Designing a nanobody against ribosomal protein L23a, trial by trial

The target is ribosomal protein L23a, in this sequence: MKKIEDNNTLVFIVEVKANKHQIKQAVKKLYDIDVAKVNTLIRPDGEKKAYVRLTPDYDALDVANKIGII
The binder is a nanobody, numbered straight along its chain, and it starts as: EVQLVESGGGLVQPGGSLRLSCTTSTSIDIFSDLGWYRQAPGKQRELVASISSIGTTNYADSMKGRFTISRDNARNTVFLEMNNLTTEDTAVYYCNARLRFEGFPGQDYWGQGTQVTVSS

This is the structural model for those sequences.
Amino acid sequence: MKKIEDNNTLVFIVEVKANKHQIKQAVKKLYDIDVAKVNTLIRPDGEKKAYVRLTPDYDALDVANKIGII
Amino acid sequence: EVQLVESGGGLVQPGGSLRLSCTTSTSIDIFSDLGWYRQAPGKQRELVASISSIGTTNYADSMKGRFTISRDNARNTVFLEMNNLTTEDTAVYYCNARLRFEGFPGQDYWGQGTQVTVSS
């Protein structure tokens, strides 16, 4: 079950020093979309995951399709 | 609309040094990996140096000790410092940035390349 379908969320692996604000701004600029919220966590292997939830005006599946990851 | 722009290439004598810069159109902290690749005519593009999401640097064996990759997130710039250049280092050098996603293939973005020519 993919988080993208359940929560309107794209999950990035980002540079570990990136903060939520930087991630939000980067995604907005990168895809010209609105971001509702960013949550981050550090994986056991040390990598940072960023959960980027889009506003209801944007569909994460449509965005993923447009950027070519599905 | 990710744009990567390389600069700093040029003609240099053997034993010389160059510093390449790559500036991105978005914040570079969204990318999981940043790197430099090069391609000489008739050859495959090969890794020169990379920085992982956790800051680990990797170098191709022939560049080890001569090249240094670094980043300046405030300026959205990644650098390649190249020392003790030889004619075998002549190539087009490409900046690379990788987006990685959980559950999906990643995406690579490439600059146009900057020519480095090492000759007497």
């Amino acid at each position: 079950m993919k988080k993208i379908e359940d929560n309107n969320t794209l999950v990035f692996i980002v540079e570990v020093k990136a903060n939520k604000h930087q991630i939000k701004q980067a995604v907005k600029k990168l895809y010209d979309i609105d971001v509702a919220k960013v949550n981050t966590l550090i994986r056991p292997d040390g990598e940072k995951k960023a959960y980027v939830r889009l506003t209801p005006d944007y569909d994460a599946l449509d965005v993923a399709n447009k950027i070519g990851i599905i | 609309e990710v744009q990567l722009v390389e600069s700093g290439g040029g003609l240099v004598q053997p034993g010389g040094s160059l510093r390449l810069s790559c500036t991105t159109s978005t914040s570079i902290d969204i990318f999981s990996d940043l790197g430099w690749y090069r391609q000489a005519p008739g050859k495959q593009r090969e890794l020169v140096a990379s920085i992982s999401s956790i800051g680990t640097t990797n170098y191709a064996d022939s560049m080890k000790g001569r090249f240094t990759i670094s980043r300046d997130n405030a300026r959205n710039t990644v650098f390649l410092e190249m020392n003790n250049l030889t004619t075998e280092d002549t190539a087009v050098y490409y900046c690379n940035a990788r987006l990685r996603f959980e559950g999906f293939p990643g995406q690579d973005y490439w600059g146009q390349g900057t020519q480095v020519t090492v000759s007497s």

Every structure and every outcome here is computed, not measured, so read each statement about binding as a model's prediction.

Do F31A and E102K together improve predicted binding to the target? F31, in CDR1, only grazes the target's V14 and E15. E102, in CDR3, does much more: it pairs backbone to backbone with the target's V11, lies against V11 and K49, and forms a salt bridge with K49. No, the pair is predicted to make binding much worse, and the starting design remains the current lead. The model finds no docked arrangement it trusts, so there are no new contacts to read. A likely factor is that K102 would set a positive charge near the target's positive K49, though F31A may contribute.

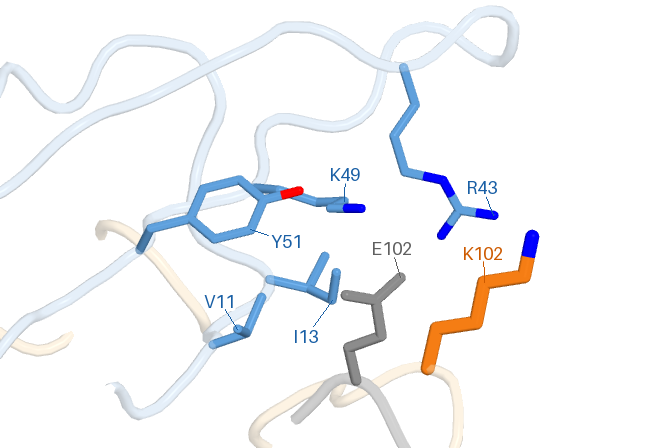
Close-up of the binder's E102K, laid onto the earlier design's pose, with the old side chain gray, the new one orange and the target's V11, I13, R43, K49 and Y51 blue. The close-ups each come from a single predicted structure, whose polar contacts are dashed; the text follows the consensus of the predictions, so the two can differ.

Relative to the current lead, would T26S with F31P be expected to raise or lower binding? Both edits are in CDR1. The side chain of T26 hydrogen-bonds to the backbone of the target's A26, while F31 just brushes V14 and E15. Lower it, most likely, and by a wide margin, so the lead stands. Again the prediction yields no reliable pose. Serine keeps threonine's hydroxyl, so that swap looks mild on paper, and proline's rigidity may be the larger disturbance, but the two edits are not separated here.

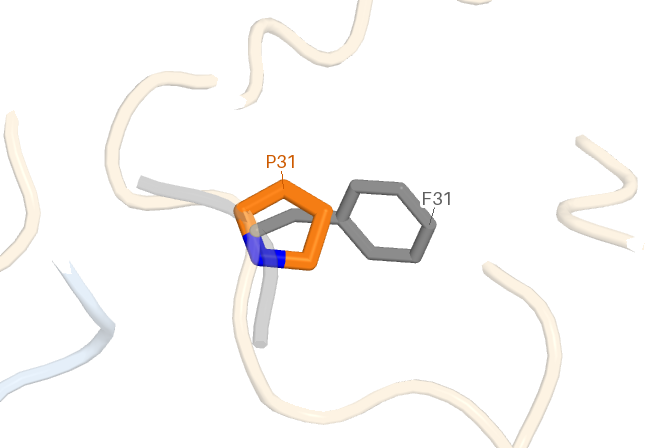
Close-up of the binder's F31P, where no target residue is close enough to be drawn.

How would you characterise the impact of I30L plus L99T on the bound state? I30, in CDR1, nestles against the target's F12, A26 and V27. L99, in CDR3, rests on F12 and L30. The bound state is predicted to be destabilised, plainly though not drastically, and the lead is kept. The binder's new leucine at 30 holds all its old contacts and adds the target's L30. T99 loses F12 and keeps only a light touch on L30 and Y31. Threonine is smaller and more polar than leucine, which probably suits this greasy spot less well.

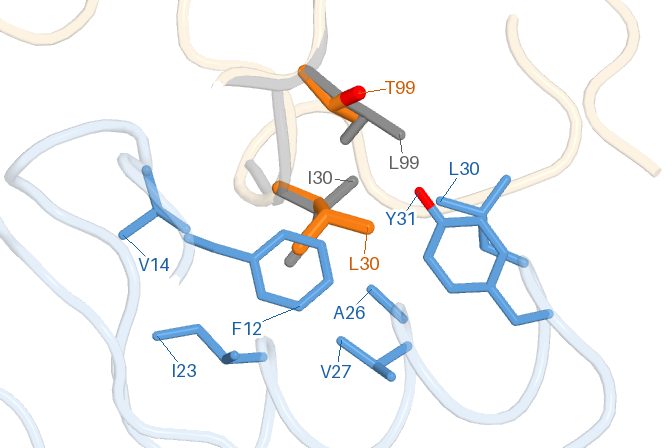
Close-up of the binder's I30L and L99T beside the target's F12, V14, I23, A26, V27, L30 and Y31.

May I ask whether the variant with D29F, E102L and F104V is predicted to bind the target less or more avidly than the current lead? D29, in CDR1, shares a backbone-to-backbone hydrogen bond with the target's E15 and sits against A18 and Q22. E102 has its backbone pairing with V11 and its salt bridge to K49. F104, in CDR3, covers I4, I69 and I70. Much less avidly, according to the model, and the lead holds. No dependable pose emerges. L102 cannot form the salt bridge to K49, which may be part of the problem, but three edits at once leave the blame shared.

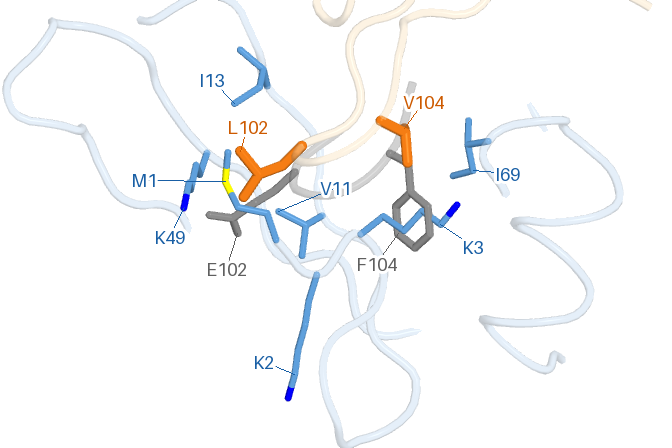
Close-up of the binder's E102L and F104V near the target's M1, K2, K3, V11, I13, K49 and I69.

What would you expect if D29L, I54S and F104R were applied to the binder? D29 and F104 have the contacts just described, and I54, in CDR2, leans on the target's G46 and E47. Expect far weaker binding, likely, with the lead unchanged. Here there is a pose to inspect. L29 finds no lasting contact, S54 merely skims G46, and R104 still reaches I69 and I70 but not I4. Nearby, I30 gains a backbone pairing with E15 and contact with A18, and F31 meets F12. Against that, V2 leaves L30, the backbone of S25 loses its bond to K29, and T26 loses its bond to A26. Less greasy contact from 54 and 104 may explain some of the drop.

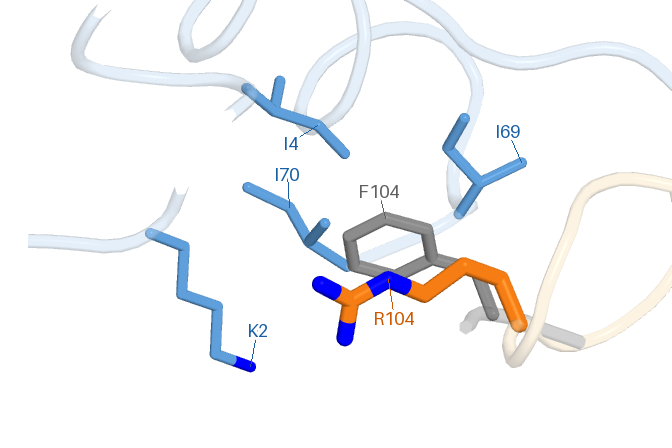
Close-up of the binder's F104R near the target's K2, I4, I69 and I70.

Does the combination of D29L, R100V and Q107Y improve predicted binding to the target? D29 still pairs with E15. R100, in CDR3, pairs backbone to backbone with the target's I13, lies along it, and makes a salt bridge with E47. Q107, also in CDR3, uses its side chain to hydrogen-bond to the backbone of I67 and rests on I69. No, it is predicted to make binding much worse, and the lead is retained. The model cannot place the variant with confidence. Valine has no charge to offer E47, a plausible part of the loss, though the other two edits could matter as much.

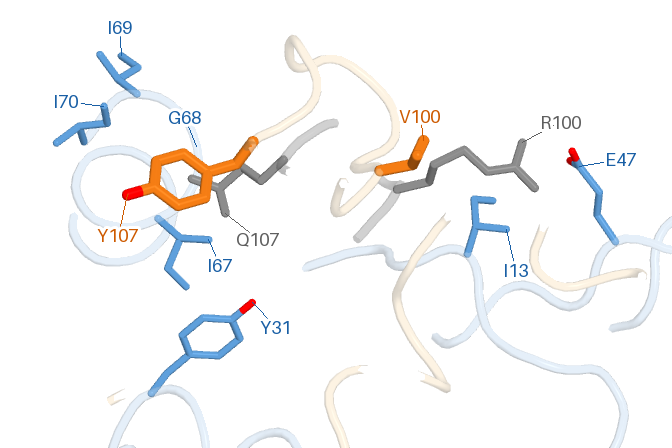
Close-up of the binder's R100V and Q107Y near the target's I13, Y31, E47, I67, G68, I69 and I70.

Relative to the current lead, would S27F be expected to raise or lower binding? S27 sits in CDR1 and has only a passing contact with the target's A26. Raise it, most likely, so F27 is carried forward into a new lead. The phenylalanine lies over Q22 and Q25. Around it, I30 picks up L30 but lets go of V27, T26 gives up its bond to the backbone of A26, and E102 no longer rests on K49. This edit stands alone, so the predicted gain belongs to it, probably because a large side chain covers surface that serine left open.

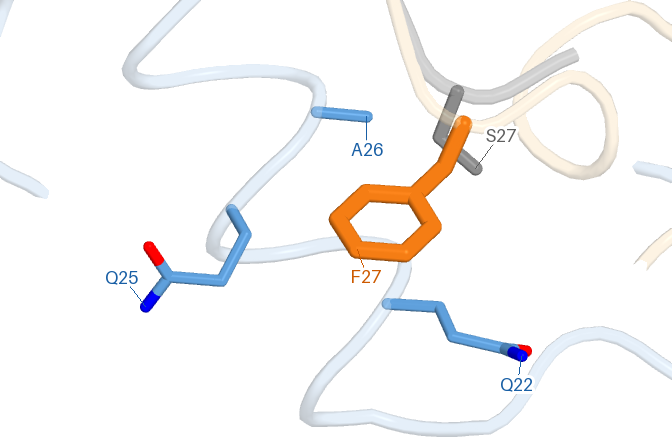
Close-up of the binder's S27F near the target's Q22, Q25 and A26.

How would you characterise the impact of F31S and S53R on the bound state? F31 is still only a light neighbour of V14 and E15. S53, in CDR2, pairs backbone to backbone with the target's V16 and hydrogen-bonds to E47. The bound state is predicted to be strongly destabilised, and the lead with F27 stays. There is no trustworthy pose, so the contacts do not explain the result. Arginine's positive charge might look like a match for E47 on paper, but the prediction shows no benefit from it in this pairing of edits.

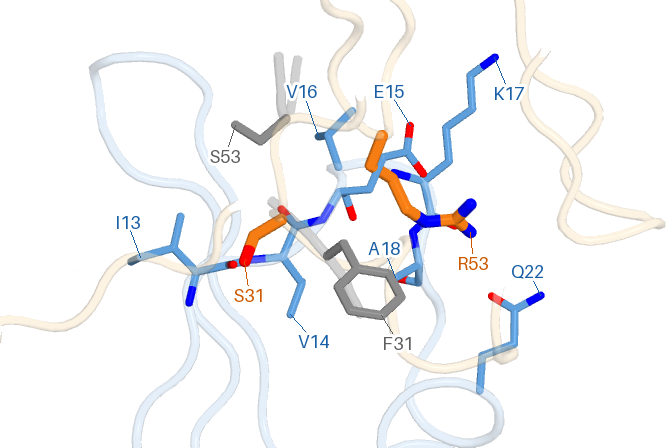
Close-up of the binder's S53R and F31S, laid onto the earlier design's pose, near the target's I13, V14, E15, V16, K17, A18 and Q22.

May I ask whether the variant with F27I, F31L and S53L is predicted to bind the target less or more avidly than the current lead? F27 covers Q22 and Q25, F31 grazes V14 and E15, and S53 has its backbone pairing with V16 and its bond to E47. More avidly, by prediction, and all three edits move into the new lead. I27 settles against A26, K29 and the target's L30, L31 reaches A26, and L53 spreads over I13, V14 and E15. I30 gains a backbone pairing with E15 and contact with A18, while D29 loses its own pairing with E15 and S25 its backbone bond to K29. The binder's D33 now sits near E47, a like-charge neighbour. Added hydrophobic contact probably outweighs these costs, but the three edits share the credit.

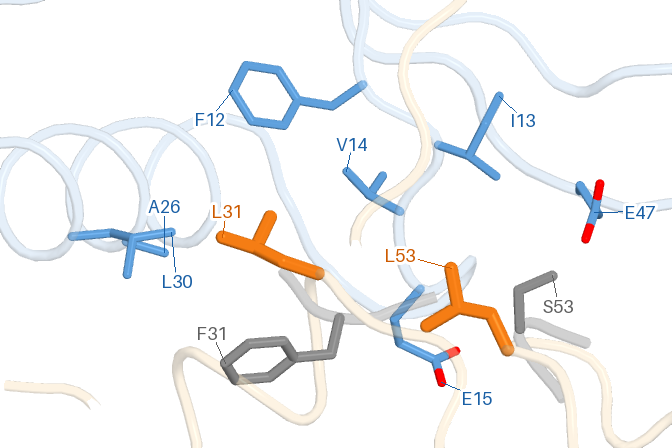
Close-up of the binder's S53L and F31L near the target's F12, I13, V14, E15, A26, L30 and E47.

What would you expect if I27L, L53A and L99I were applied to the binder? In the lead, I27 touches A26, K29 and L30, L53 covers I13, V14 and E15, and L99 rests on F12. Expect much weaker binding, probably, so none of these edits is kept. L27 retains only A26. A53 regains a backbone pairing with V16 but loses the other three residues, and I99 still meets F12. I30 gains F12 yet drops its pairing with E15 and its contact with A18, and L31 leaves A26. Small gains appear at I54, which reaches G46, and R71, which reaches E15. Alanine's small size likely costs contact in CDR2, although no single edit can be held responsible.

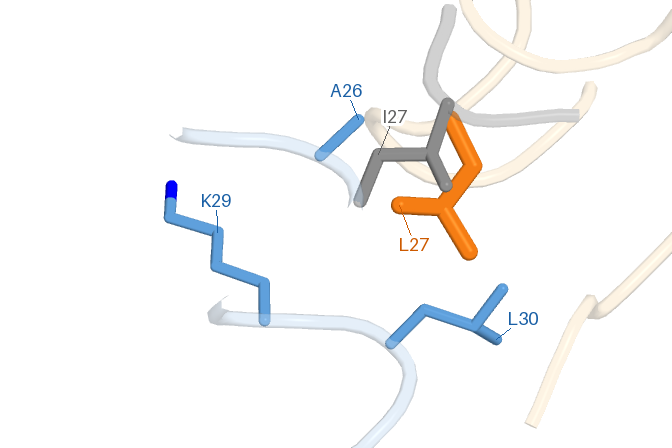
Close-up of the binder's I27L near the target's A26, K29 and L30.

Does combining I30P, R100K and G106A improve predicted binding to the target? I30 pairs with E15 through its backbone and nestles among E15, A18, Q22 and A26. R100 keeps its pairing with I13 and its salt bridge to E47, with the target's R43 close by as a like charge. G106, in CDR3, lightly meets I69. No, it is expected to make binding much worse, and the lead is untouched. K100 preserves the pairing and the salt bridge, and A106 has no lasting contact. P30 only skims A18 and Q22, and I54 loses E47. The lost contact at 30 is the clearest change and a reasonable suspect.

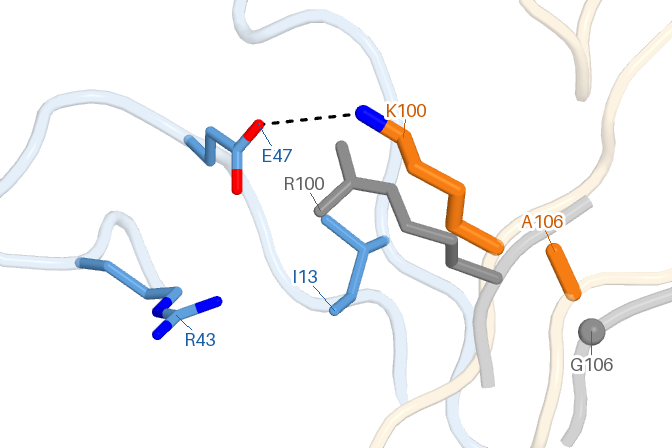
Close-up of the binder's R100K and G106A near the target's I13, R43 and E47.

Relative to the current lead, would I54S, R100V and F104G together be expected to raise or lower binding? I54 rests on E47, R100 has its pairing with I13 and its salt bridge to E47, and F104 spans M1, I4, I69 and I70. Lower it, most likely, and by a large amount, so the lead remains. S54 finds no steady partner, V100 keeps I13 but not the salt bridge, and G104 just reaches I69. L31 gains V14 and P105 gains I69, while I27 loses L30 and L99 loses F12. The set removes both charge pairing and hydrophobic cover, which together probably account for the predicted drop.

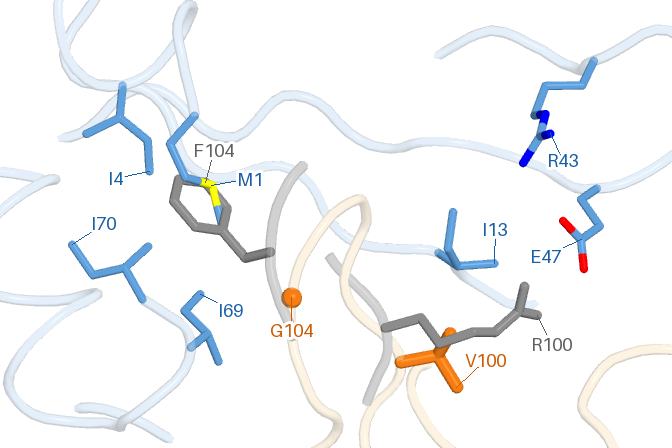
Close-up of the binder's R100V and F104G near the target's M1, I4, I13, R43, E47, I69 and I70.

How would you characterise the impact of F104R, made alone, on the bound state? F104 covers the target's M1, I4, I69 and I70. The bound state is predicted to be destabilised, a clear step down, and F104 stays in the lead. R104 still lies along M1, I69 and I70 but gives up I4, even as L31 gains V14 and P105 gains I69. With no other edit involved, the predicted loss can be laid to this swap. A charged side chain is probably a poor match for a mostly hydrophobic patch.

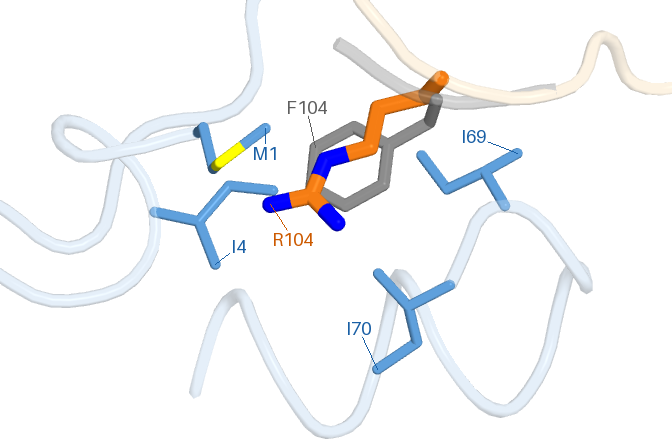
Close-up of the binder's F104R near the target's M1, I4, I69 and I70.

May I ask whether the variant with R100Y and F101K is predicted to bind the target less or more avidly than the current lead? R100 holds I13 and E47 as before, and F101, its neighbour in CDR3, sits against F12 and I69. Far less avidly, the model suggests, and the lead is kept. No believable pose comes back. Tyrosine cannot replace arginine's charge opposite E47, and lysine brings charge to a greasy site, so either edit could plausibly do harm, and the trial does not tell them apart.

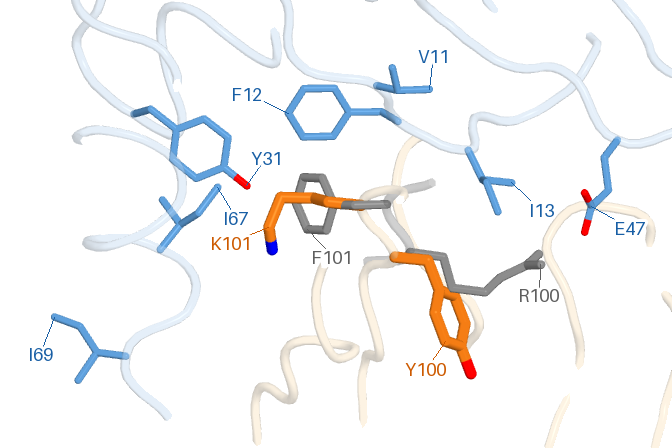
Close-up of the binder's F101K and R100Y near the target's V11, F12, I13, Y31, E47, I67 and I69.

What would you expect if G55R and F104Y were applied to the binder? G55, in CDR2, has no lasting contact with the target, while F104 covers M1, I4, I69 and I70. Expect stronger binding, probably, and both edits join the new lead. R55 forms a salt bridge with the target's E15, and Y104 keeps all four of F104's partners. V2 loses L30, E102 loses its contact with K49 but not its salt bridge, and D33 no longer crowds E47. The new charge pair at E15 is a likely contributor, though the tyrosine's share is not isolated.

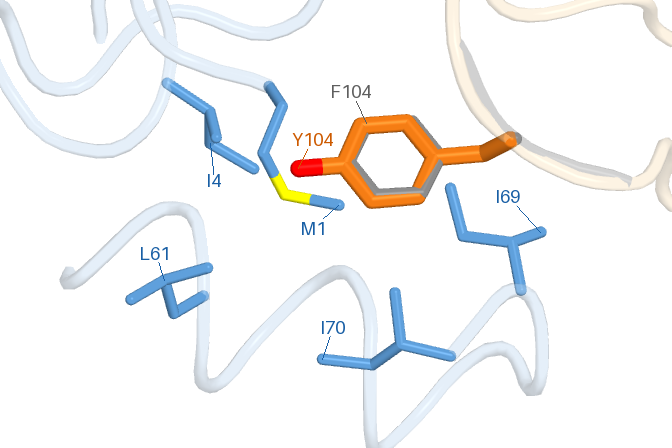
Close-up of the binder's F104Y near the target's M1, I4, L61, I69 and I70.

Does Y109P improve predicted binding to the target? Y109 lies late in CDR3 and rests against the target's L30. No, it is predicted to make binding much worse, and Y109 remains in the lead. The model gives no pose worth trusting, so the new contacts are unknown. Only one residue changes, so the predicted loss belongs to this swap. Proline lacks tyrosine's broad aromatic ring and is far more rigid, and either difference may matter.

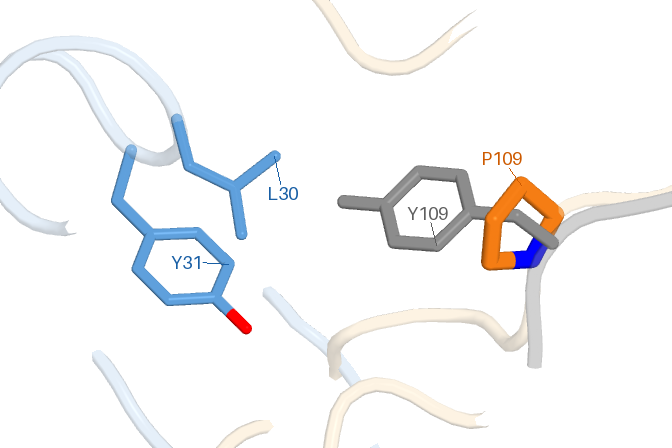
Close-up of the binder's Y109P, laid onto the earlier design's pose, near the target's L30 and Y31.

Relative to the current lead, would L31F, R100K and Y109R be expected to raise or lower binding? L31 touches A26 and V27, R100 keeps its pairing with I13 and salt bridge to E47, and Y109 rests on L30. Lower it, most likely, by a plain margin, so the lead stays put. F31 actually gains reach, meeting F12, V14, A26, V27 and L30, and K100 keeps its predecessor's contacts. R109, however, only skims L30 and Y31, L99 loses F12, and Y104 loses M1. The weaker hold at 109 may outweigh the gains at 31, but the edits arrive together.

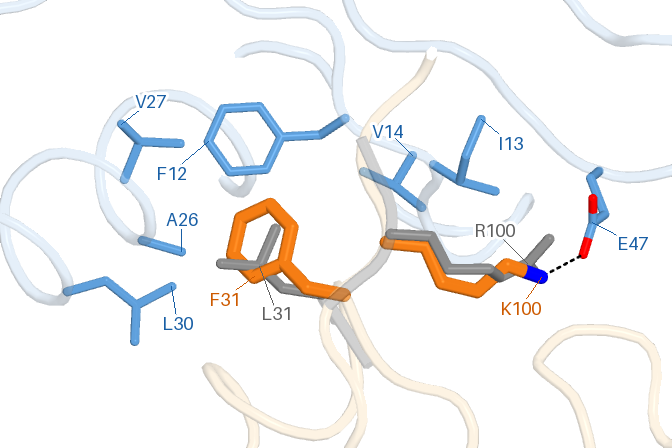
Close-up of the binder's L31F and R100K near the target's F12, I13, V14, A26, V27, L30 and E47.

How would you characterise the impact of G106F on the bound state? G106, in CDR3, has just a faint contact with I69. The bound state is predicted to be essentially unaltered, so the lead keeps its glycine. F106 touches I69 as lightly as before. E102 regains contact with K49 and P105 meets I69, while Y104 lets go of M1. The added bulk seems to find little target surface to cover, which fits the flat result.

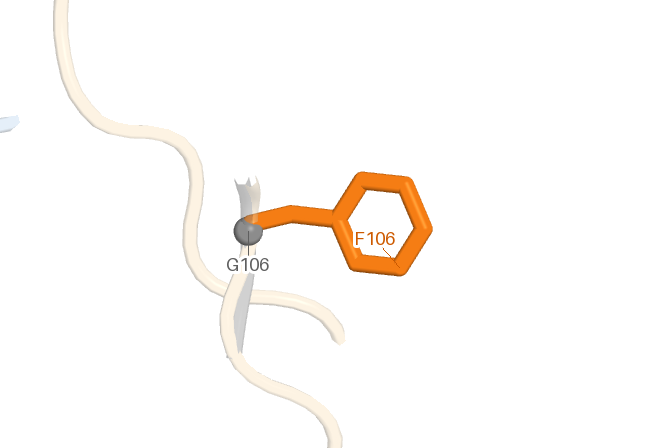
Close-up of the binder's G106F, where no target residue is close enough to be drawn.

The best design overall is therefore the lead that took in G55R and F104Y. It differs from the start by S27I, F31L, S53L, G55R and F104Y, and it is predicted to bind far better than the start: EVQLVESGGGLVQPGGSLRLSCTTSTIIDILSDLGWYRQAPGKQRELVASISLIRTTNYADSMKGRFTISRDNARNTVFLEMNNLTTEDTAVYYCNARLRFEGYPGQDYWGQGTQVTVSS

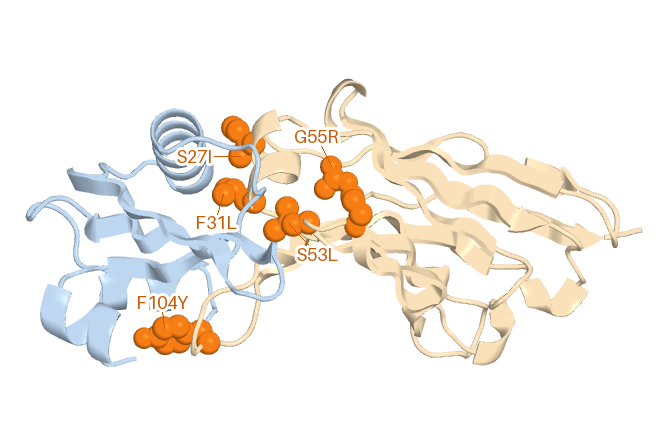
The whole final complex, with the target pale blue, the binder pale orange and the side chains that differ from the start shown as orange spheres.

What does this target want from a binder? The predictions favor a CDR3 that combines charge pairing with hydrophobic cover. Position 100 favors arginine, which pairs with E47; valine and tyrosine appear only in losing sets, and so does lysine, even though it keeps the salt bridge. Position 102 favors glutamate opposite K49, since both lysine and leucine fall in sets that lose heavily. Position 104 favors an aromatic ring over M1, I4, I69 and I70. Arginine there is predicted to lose on its own, and valine and glycine lose in company.

Hydrophobic side chains also look right at 99 and 101, near F12, though the losing swaps there were never tested alone. Tyrosine at 109 has firmer support, because proline alone is predicted to be costly. Position 106 tolerates phenylalanine without gaining from it.

In CDR1, position 27 rewards a hydrophobic residue over serine, with phenylalanine helping alone and isoleucine part of a later gain. Isoleucine at 30 and leucine at 31 fit the best design, with the alternatives untested in isolation. In CDR2, leucine at 53 and arginine at 55, facing E15, each belong to a winning set.

What the predictions advise against is positive charge in the greasy patch under 104 and proline at 109. They also lean, less firmly because edits came together, against positive charge near K49 and against small or polar replacements where a hydrophobic side chain already covers the target.